User: The target is a DUF1499 domain-containing protein from Maricaulaceae.

Target sequence: MADGEIFPIDFSALTPPRQPRWFLALPEGFESSATPHIRTASVPGEPADLLARFRAIALDAPRTRLRCEAGLQIELEQKSAVFGFTDRITVEAITVQPGHCALAVYSRALLGYYDFGVNRKRVTAWLDACQAAGSAK

Starting nanobody sequence: QVQLVQSGGGLVQAGGSLRLSCAASVRSYRMAAAGWYRQAPGKQRELVADIGRSGSTNYADSGKGRFTISRDNAKNTVYLQMNRLKPEDTAVYYCHALLRGRGIAFAWGQGTQVTVSS

The two are predicted to dock like this:
Amino acid sequence: MADGEIFPIDFSALTPPRQPRWFLALPEGFESSATPHIRTASVPGEPADLLARFRAIALDAPRTRLRCEAGLQIELEQKSAVFGFTDRITVEAITVQPGHCALAVYSRALLGYYDFGVNRKRVTAWLDACQAAGSAK
Amino acid sequence: QVQLVQSGGGLVQAGGSLRLSCAASVRSYRMAAAGWYRQAPGKQRELVADIGRSGSTNYADSGKGRFTISRDNAKNTVYLQMNRLKPEDTAVYYCHALLRGRGIAFAWGQGTQVTVSS
């Protein structure tokens, strides 16, 4: 019985809403029941480090809080400024080959019919930020 | 390059307190979001606490009620106050931050050993 969404989610077996209020990014070559909107690039490094980057980007965004975490998967919520509508963002850092990892990201509005591109904009911006950063020692 | 420099830590008896500090090395990059992680021998690095741009804080269950994350934006520094320490808190503690300046940067601190004796 589902009282709501499950955490952690299985990115290979997602059932997104039929309404256009979600955005899914999956690693290159990652098989899923849902068709991703974009593929995420593999990067060198440890998945925990990549997840820490995404987490910091998300928590730098307004009205965003952590909801749940388990291992290498976290879930955040972001509320809209005006009406307090809630979007939920679930991300997992996945090892794609030894020494390389990528992110799976599922961002969706919990209610409503159409998200006006908000989930697409959020995911693409946060992924770009994670990969555009300079090296720090 | 942007570096995070940690201070604090050390050996303390159970029930004691420690305060960890983590400061950015360059003034041209400001901390946007920051957090503290820890890694005990043979275990994965795990989140302890973080603080976002809005000032919101999150705490892992292991330290909730005992640990307080805070920041001083004028000093470009984030802190972790750890009270009522337990032997299970023994680990190397690392800060992590997103920093913003001409662009963005991510950095880890060098690590600080915390050892809690029974």

Advisor: All the structures and binding effects discussed here are computed predictions, and none is measured.

User: Numbering sequentially along each chain, the first candidate changes Ser56 to Thr in the nanobody's CDR2, where the serine only grazes target Thr64. What happens?

Advisor: The mutation is predicted to be neutral, so the starting design remains the running best. Threonine brushes target Arg65 instead, and the position seems too peripheral for an extra methyl group to matter.

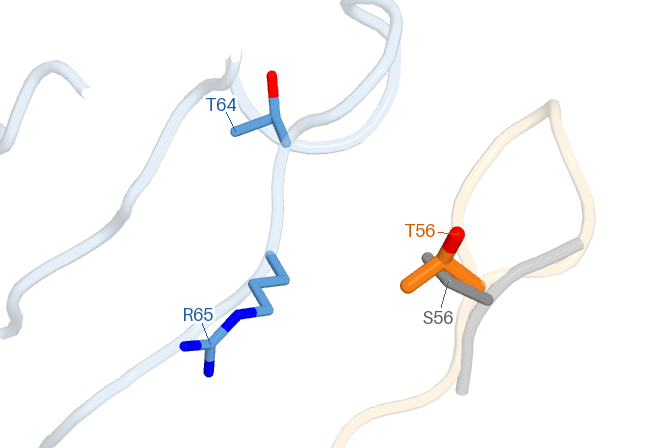
Ser56 to Thr near target Thr64 and Arg65, with the old side chain gray, the new one orange and target residues blue. Dashes in these pictures mark polar contacts in a single prediction; the discussion ignores those that don't recur across predictions.

User: Nearby, Asn58 rests against target Leu66. What about Asn58 to Arg?

Advisor: That is a predicted loss. Arginine keeps the Leu66 contact and adds a salt bridge to target Glu69, so the contacts alone do not explain the result.

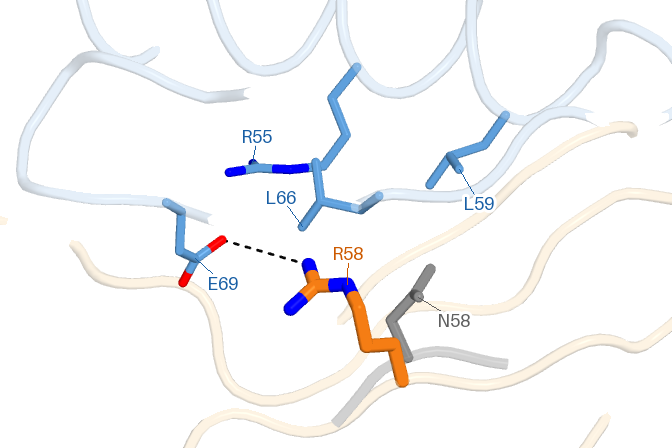
Asn58 to Arg, with target Arg55, Leu59, Leu66 and Glu69.

User: In CDR3, Phe106 lies against target Arg53, Ile57, Cys130 and Ala133. How does Phe106 to Met fare?

Advisor: It is predicted to bind much more weakly. Methionine keeps the other contacts but loses Cys130. Among shifts elsewhere, binder Ile104 leaves target Ala129 and binder Trp108 loses its hydrogen bond to target Asp49, which pairs with binder Arg45 instead. A flexible chain probably fills this space less well than a flat ring.

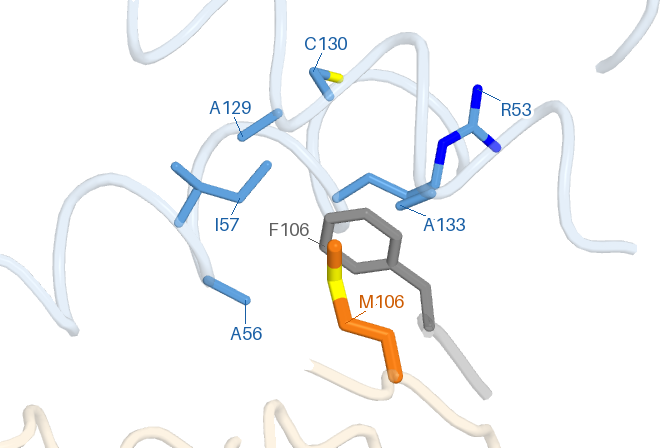
Phe106 to Met, with target Arg53, Ala56, Ile57, Ala129, Cys130 and Ala133.

User: Gly52 in CDR2 makes only glancing contact with target Leu59. What does Gly52 to Thr do?

Advisor: It gives a predicted gain and becomes the running best. Threonine packs against Leu59, plausibly covering hydrophobic surface that glycine leaves open. Binder Phe106 also gains a backbone hydrogen bond with target Ala136. The gain comes despite some lost contacts, including those of binder Asp50 with Leu59 and binder Ala32 with target Asp60.

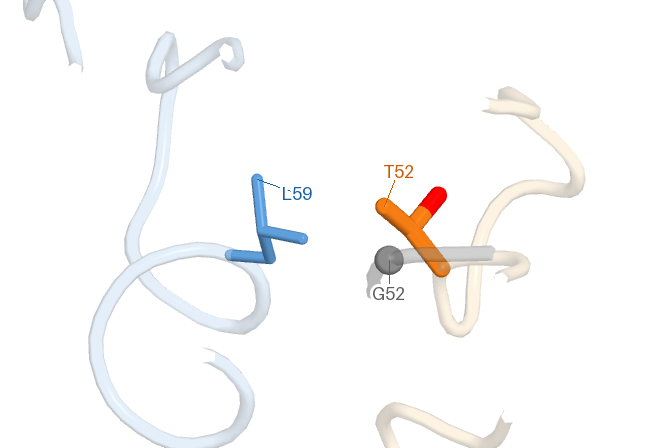
Gly52 to Thr, with target Leu59.

User: With Thr52 carried forward, what about Ala105 to Ile? This CDR3 alanine skims target Ala133 and Gly134.

Advisor: The modelled interaction is essentially unchanged, and Ala105 stays. Isoleucine settles against target Ser135, a small polar residue that probably offers little hydrophobic surface to bury.

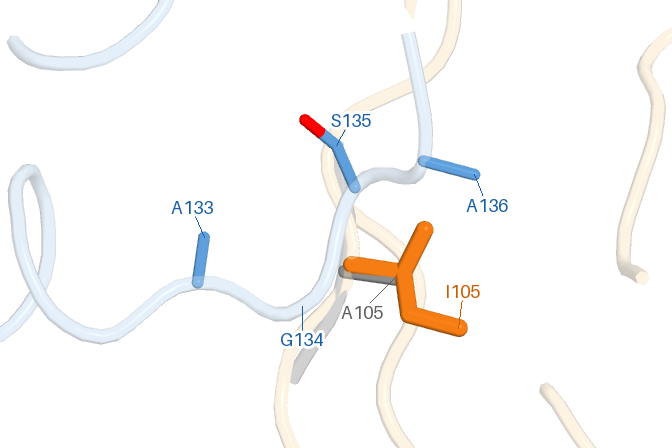
Ala105 to Ile, with target Ala133, Gly134, Ser135 and Ala136.

User: Binder Phe106 now has its original packing plus the backbone bond to target Ala136. What happens with Phe106 to Leu?

Advisor: The predicted loss is large. Leucine still touches target Arg53, Ile57 and Ala133, but gives up Cys130 and the backbone bond. As with methionine, hydrophobicity alone seems unable to replace the ring's shape and reach.

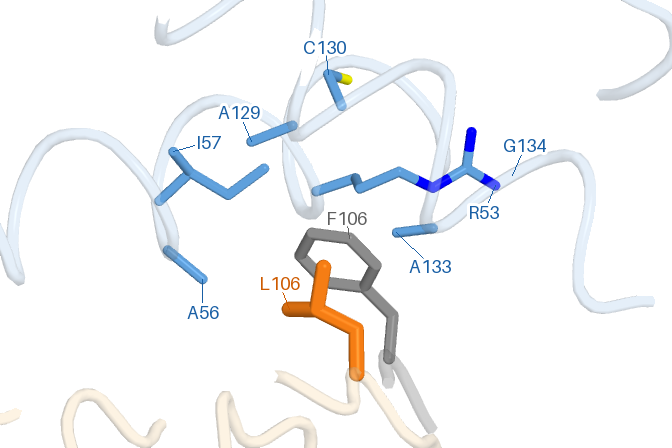
Phe106 to Leu, with target Arg53, Ala56, Ile57, Ala129, Cys130, Ala133 and Gly134.

User: And Phe106 to Tyr, starting from those same contacts?

Advisor: It is predicted to be deleterious, though less so than leucine. Tyrosine touches target Arg53, Ala56 and Ala133, losing Ile57, Cys130 and the backbone bond, while binder His96 comes off target Ala52. The hydroxyl may fit poorly in this nonpolar recess and displace the ring.

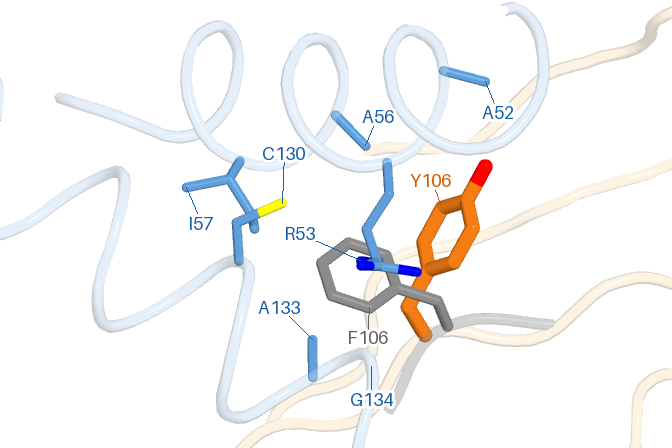
Phe106 to Tyr, with target Ala52, Arg53, Ala56, Ile57, Cys130, Ala133 and Gly134.

User: Arg100 in CDR3 forms a salt bridge with target Asp60. What about Arg100 to Phe?

Advisor: The modelled interaction gets weaker. Phenylalanine hardly reaches Asp60, and binder Phe106 slides from target Ile57 and Cys130 toward Ala52 and Ala56. The likely cost is the loss of a polar partner for the aspartate, perhaps compounded by that shift.

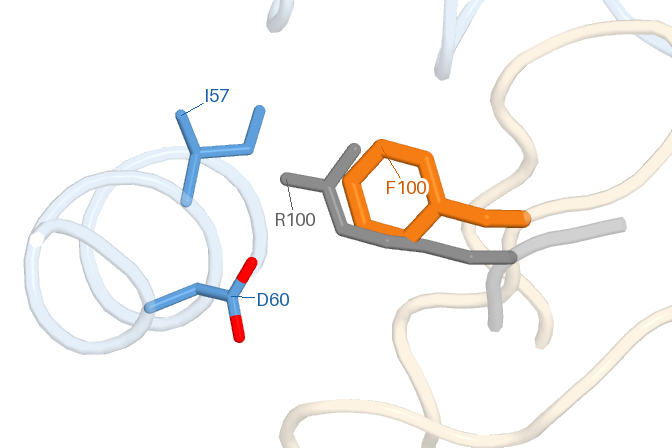
Arg100 to Phe, with target Ile57 and Asp60.

User: Back at binder Asn58, which leans on target Leu66, how does Asn58 to Glu do?

Advisor: It is predicted to be strongly deleterious. Glutamate makes no lasting contact with the target, and binder Phe106 loses its backbone bond to target Ala136. Repulsion from target Glu69 may contribute, although the loss with arginine suggests that charge is only part of the story.

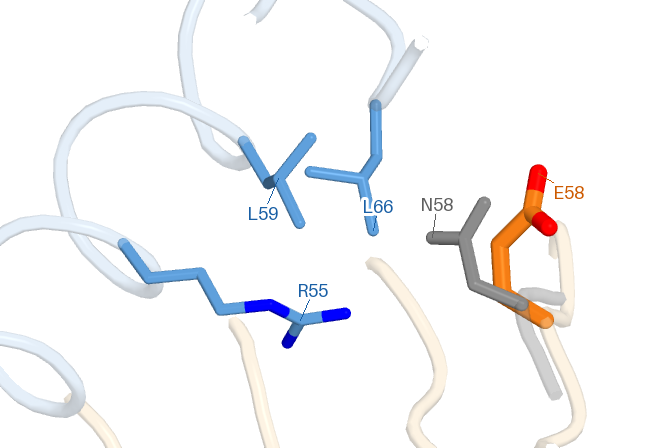
Asn58 to Glu, with target Arg55, Leu59 and Leu66.

User: What about Phe106 to Asp, replacing the ring that sits among target Arg53, Ile57, Cys130 and Ala133?

Advisor: This is predicted to be neutral, and the running best keeps Phe106. Aspartate touches only target Arg53, but forms a salt bridge with it, and binder Ala32 regains target Asp60. The new charge pair may offset the lost packing, which methionine, leucine and tyrosine cannot do. Binder Arg45 pairs with target Asp49 in all these variants, so that bridge does not explain the difference.

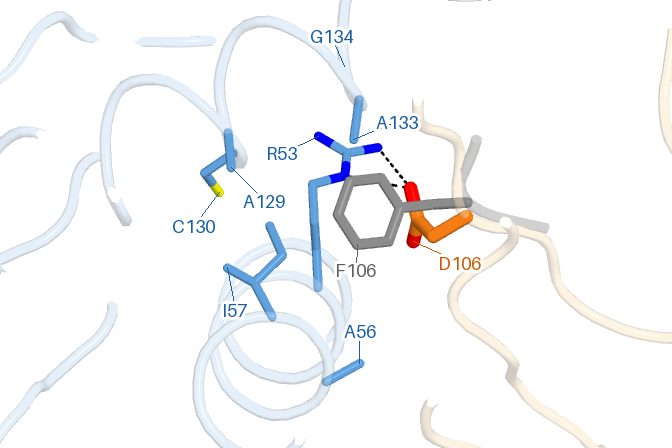
Phe106 to Asp, with target Arg53, Ala56, Ile57, Ala129, Cys130, Ala133 and Gly134.

User: How about Asn58 to Gln, which lengthens the amide resting on target Leu66?

Advisor: This candidate is predicted to bind more weakly. Glutamine keeps the packing and adds a hydrogen bond to the Leu66 backbone, while binder Phe106 loses its bond to target Ala136. The local contacts offer no clear explanation, but arginine, glutamate and glutamine are all longer than asparagine, so the site may prefer a short side chain.

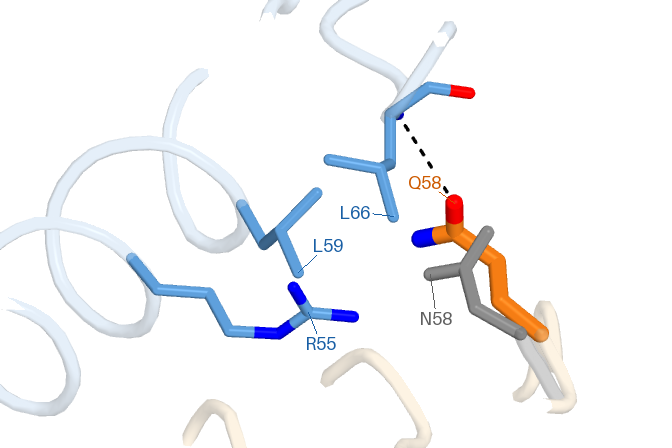
Asn58 to Gln, with target Arg55, Leu59 and Leu66.

User: In CDR1, Ala33 sits against target Ala56. What does Ala33 to Thr do?

Advisor: The modelled interaction gets stronger, and this candidate, carrying Thr33 and Thr52, is now the running best. Threonine keeps the Ala56 contact, hydrogen bonds to that residue's backbone and reaches target Leu59. Binder Ala32 returns to target Asp60, although the backbone bond from binder Phe106 to target Ala136 goes. A hydroxyl beside a methyl group probably suits this helix face, which offers both backbone and nonpolar surface.

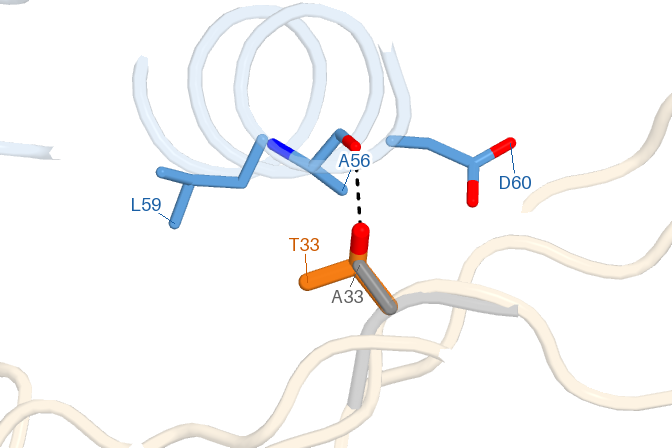
Ala33 to Thr, with target Ala56, Leu59 and Asp60.

User: His96 in CDR3 contacts target Ala52. What happens with His96 to Trp?

Advisor: The result is a predicted loss. Tryptophan lies against target Ala56 instead, binder Phe106 trades target Ile57 for Ala52, and binder Trp108 loses its hydrogen bond to target Asp49. The larger ring seems to crowd its neighbours out of position.

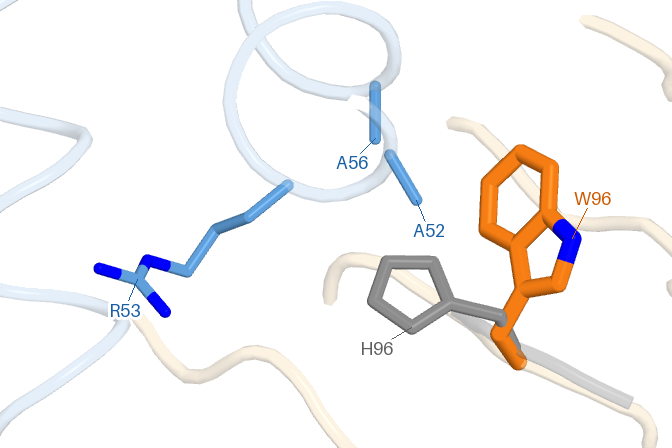
His96 to Trp, with target Ala52, Arg53 and Ala56.

User: And Arg100 to His, at the binder's salt bridge with target Asp60?

Advisor: Predicted binding is about the same, so Arg100 stays. Histidine hydrogen bonds to Asp60, and binder Thr33 gains a bond to that residue's backbone as binder Ala32 loses contact with it. Together with the phenylalanine result, this suggests the position needs a polar partner for Asp60, though not necessarily a full charge.

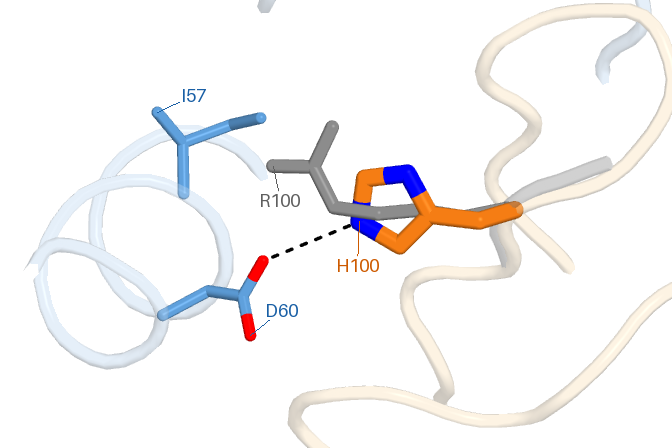
Arg100 to His, with target Ile57 and Asp60.

User: Asp50 in CDR2 makes a salt bridge with target Arg55. What about Asp50 to Trp?

Advisor: It is predicted to be deleterious and is not kept. Tryptophan covers target Leu59 and Leu66, but binder Thr52 and Asn58 lose their respective contacts with those leucines. Target Arg55 gains a hydrogen bond from binder Tyr37 while losing both the salt bridge and its contact with binder Leu47. The ring apparently sacrifices a charge pair for packing that its neighbours already supply.

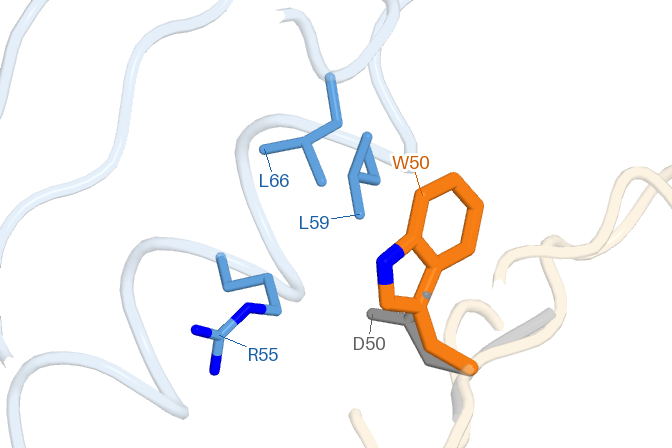
Asp50 to Trp, with target Arg55, Leu59 and Leu66.

User: Which design is best overall?

Advisor: The one combining Gly52 to Thr with Ala33 to Thr. It is predicted to bind much more tightly than the starting nanobody, and its interface is modelled with confidence.

Final sequence: QVQLVQSGGGLVQAGGSLRLSCAASVRSYRMATAGWYRQAPGKQRELVADITRSGSTNYADSGKGRFTISRDNAKNTVYLQMNRLKPEDTAVYYCHALLRGRGIAFAWGQGTQVTVSS

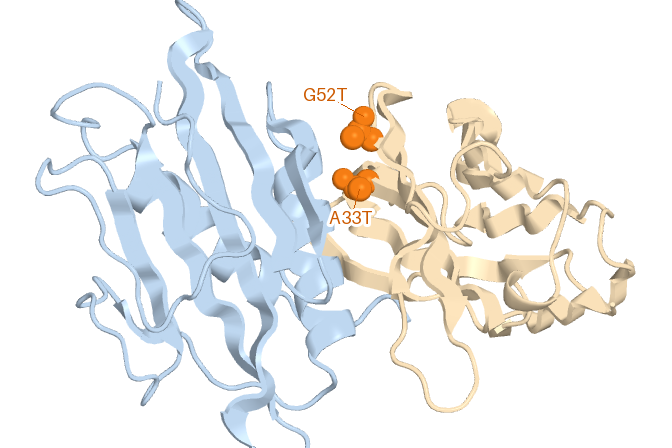
The whole final complex, with the target pale blue, the binder pale orange and the side chains that differ from the start shown as orange spheres.

User: What does this target want from a binder?

Advisor: The predictions favor a close fit along the target helix that includes Asp49 through Asp60. Small side chains suit its nonpolar face, with binder Thr33 on target Ala56 and Leu59, and binder Thr52 also on Leu59. Binder Tyr37, His96 and Leu98 cover more of that face, though of these only His96 is varied here.

The helix's charges are met by polar partners. Binder Asp50 pairs with target Arg55, binder Arg53 and Arg100 pair with target Asp60, and binder Trp108 hydrogen bonds to target Asp49. Histidine serves about as well as arginine at binder position 100.

At binder position 106, the predictions favor phenylalanine reaching target Ile57 and Cys130, or aspartate pairing with target Arg53. Methionine, leucine and tyrosine are best avoided there, as are longer replacements for binder Asn58, tryptophan at binder positions 50 and 96, and phenylalanine at 100. The modest enlargements at binder positions 56 and 105 make little predicted difference.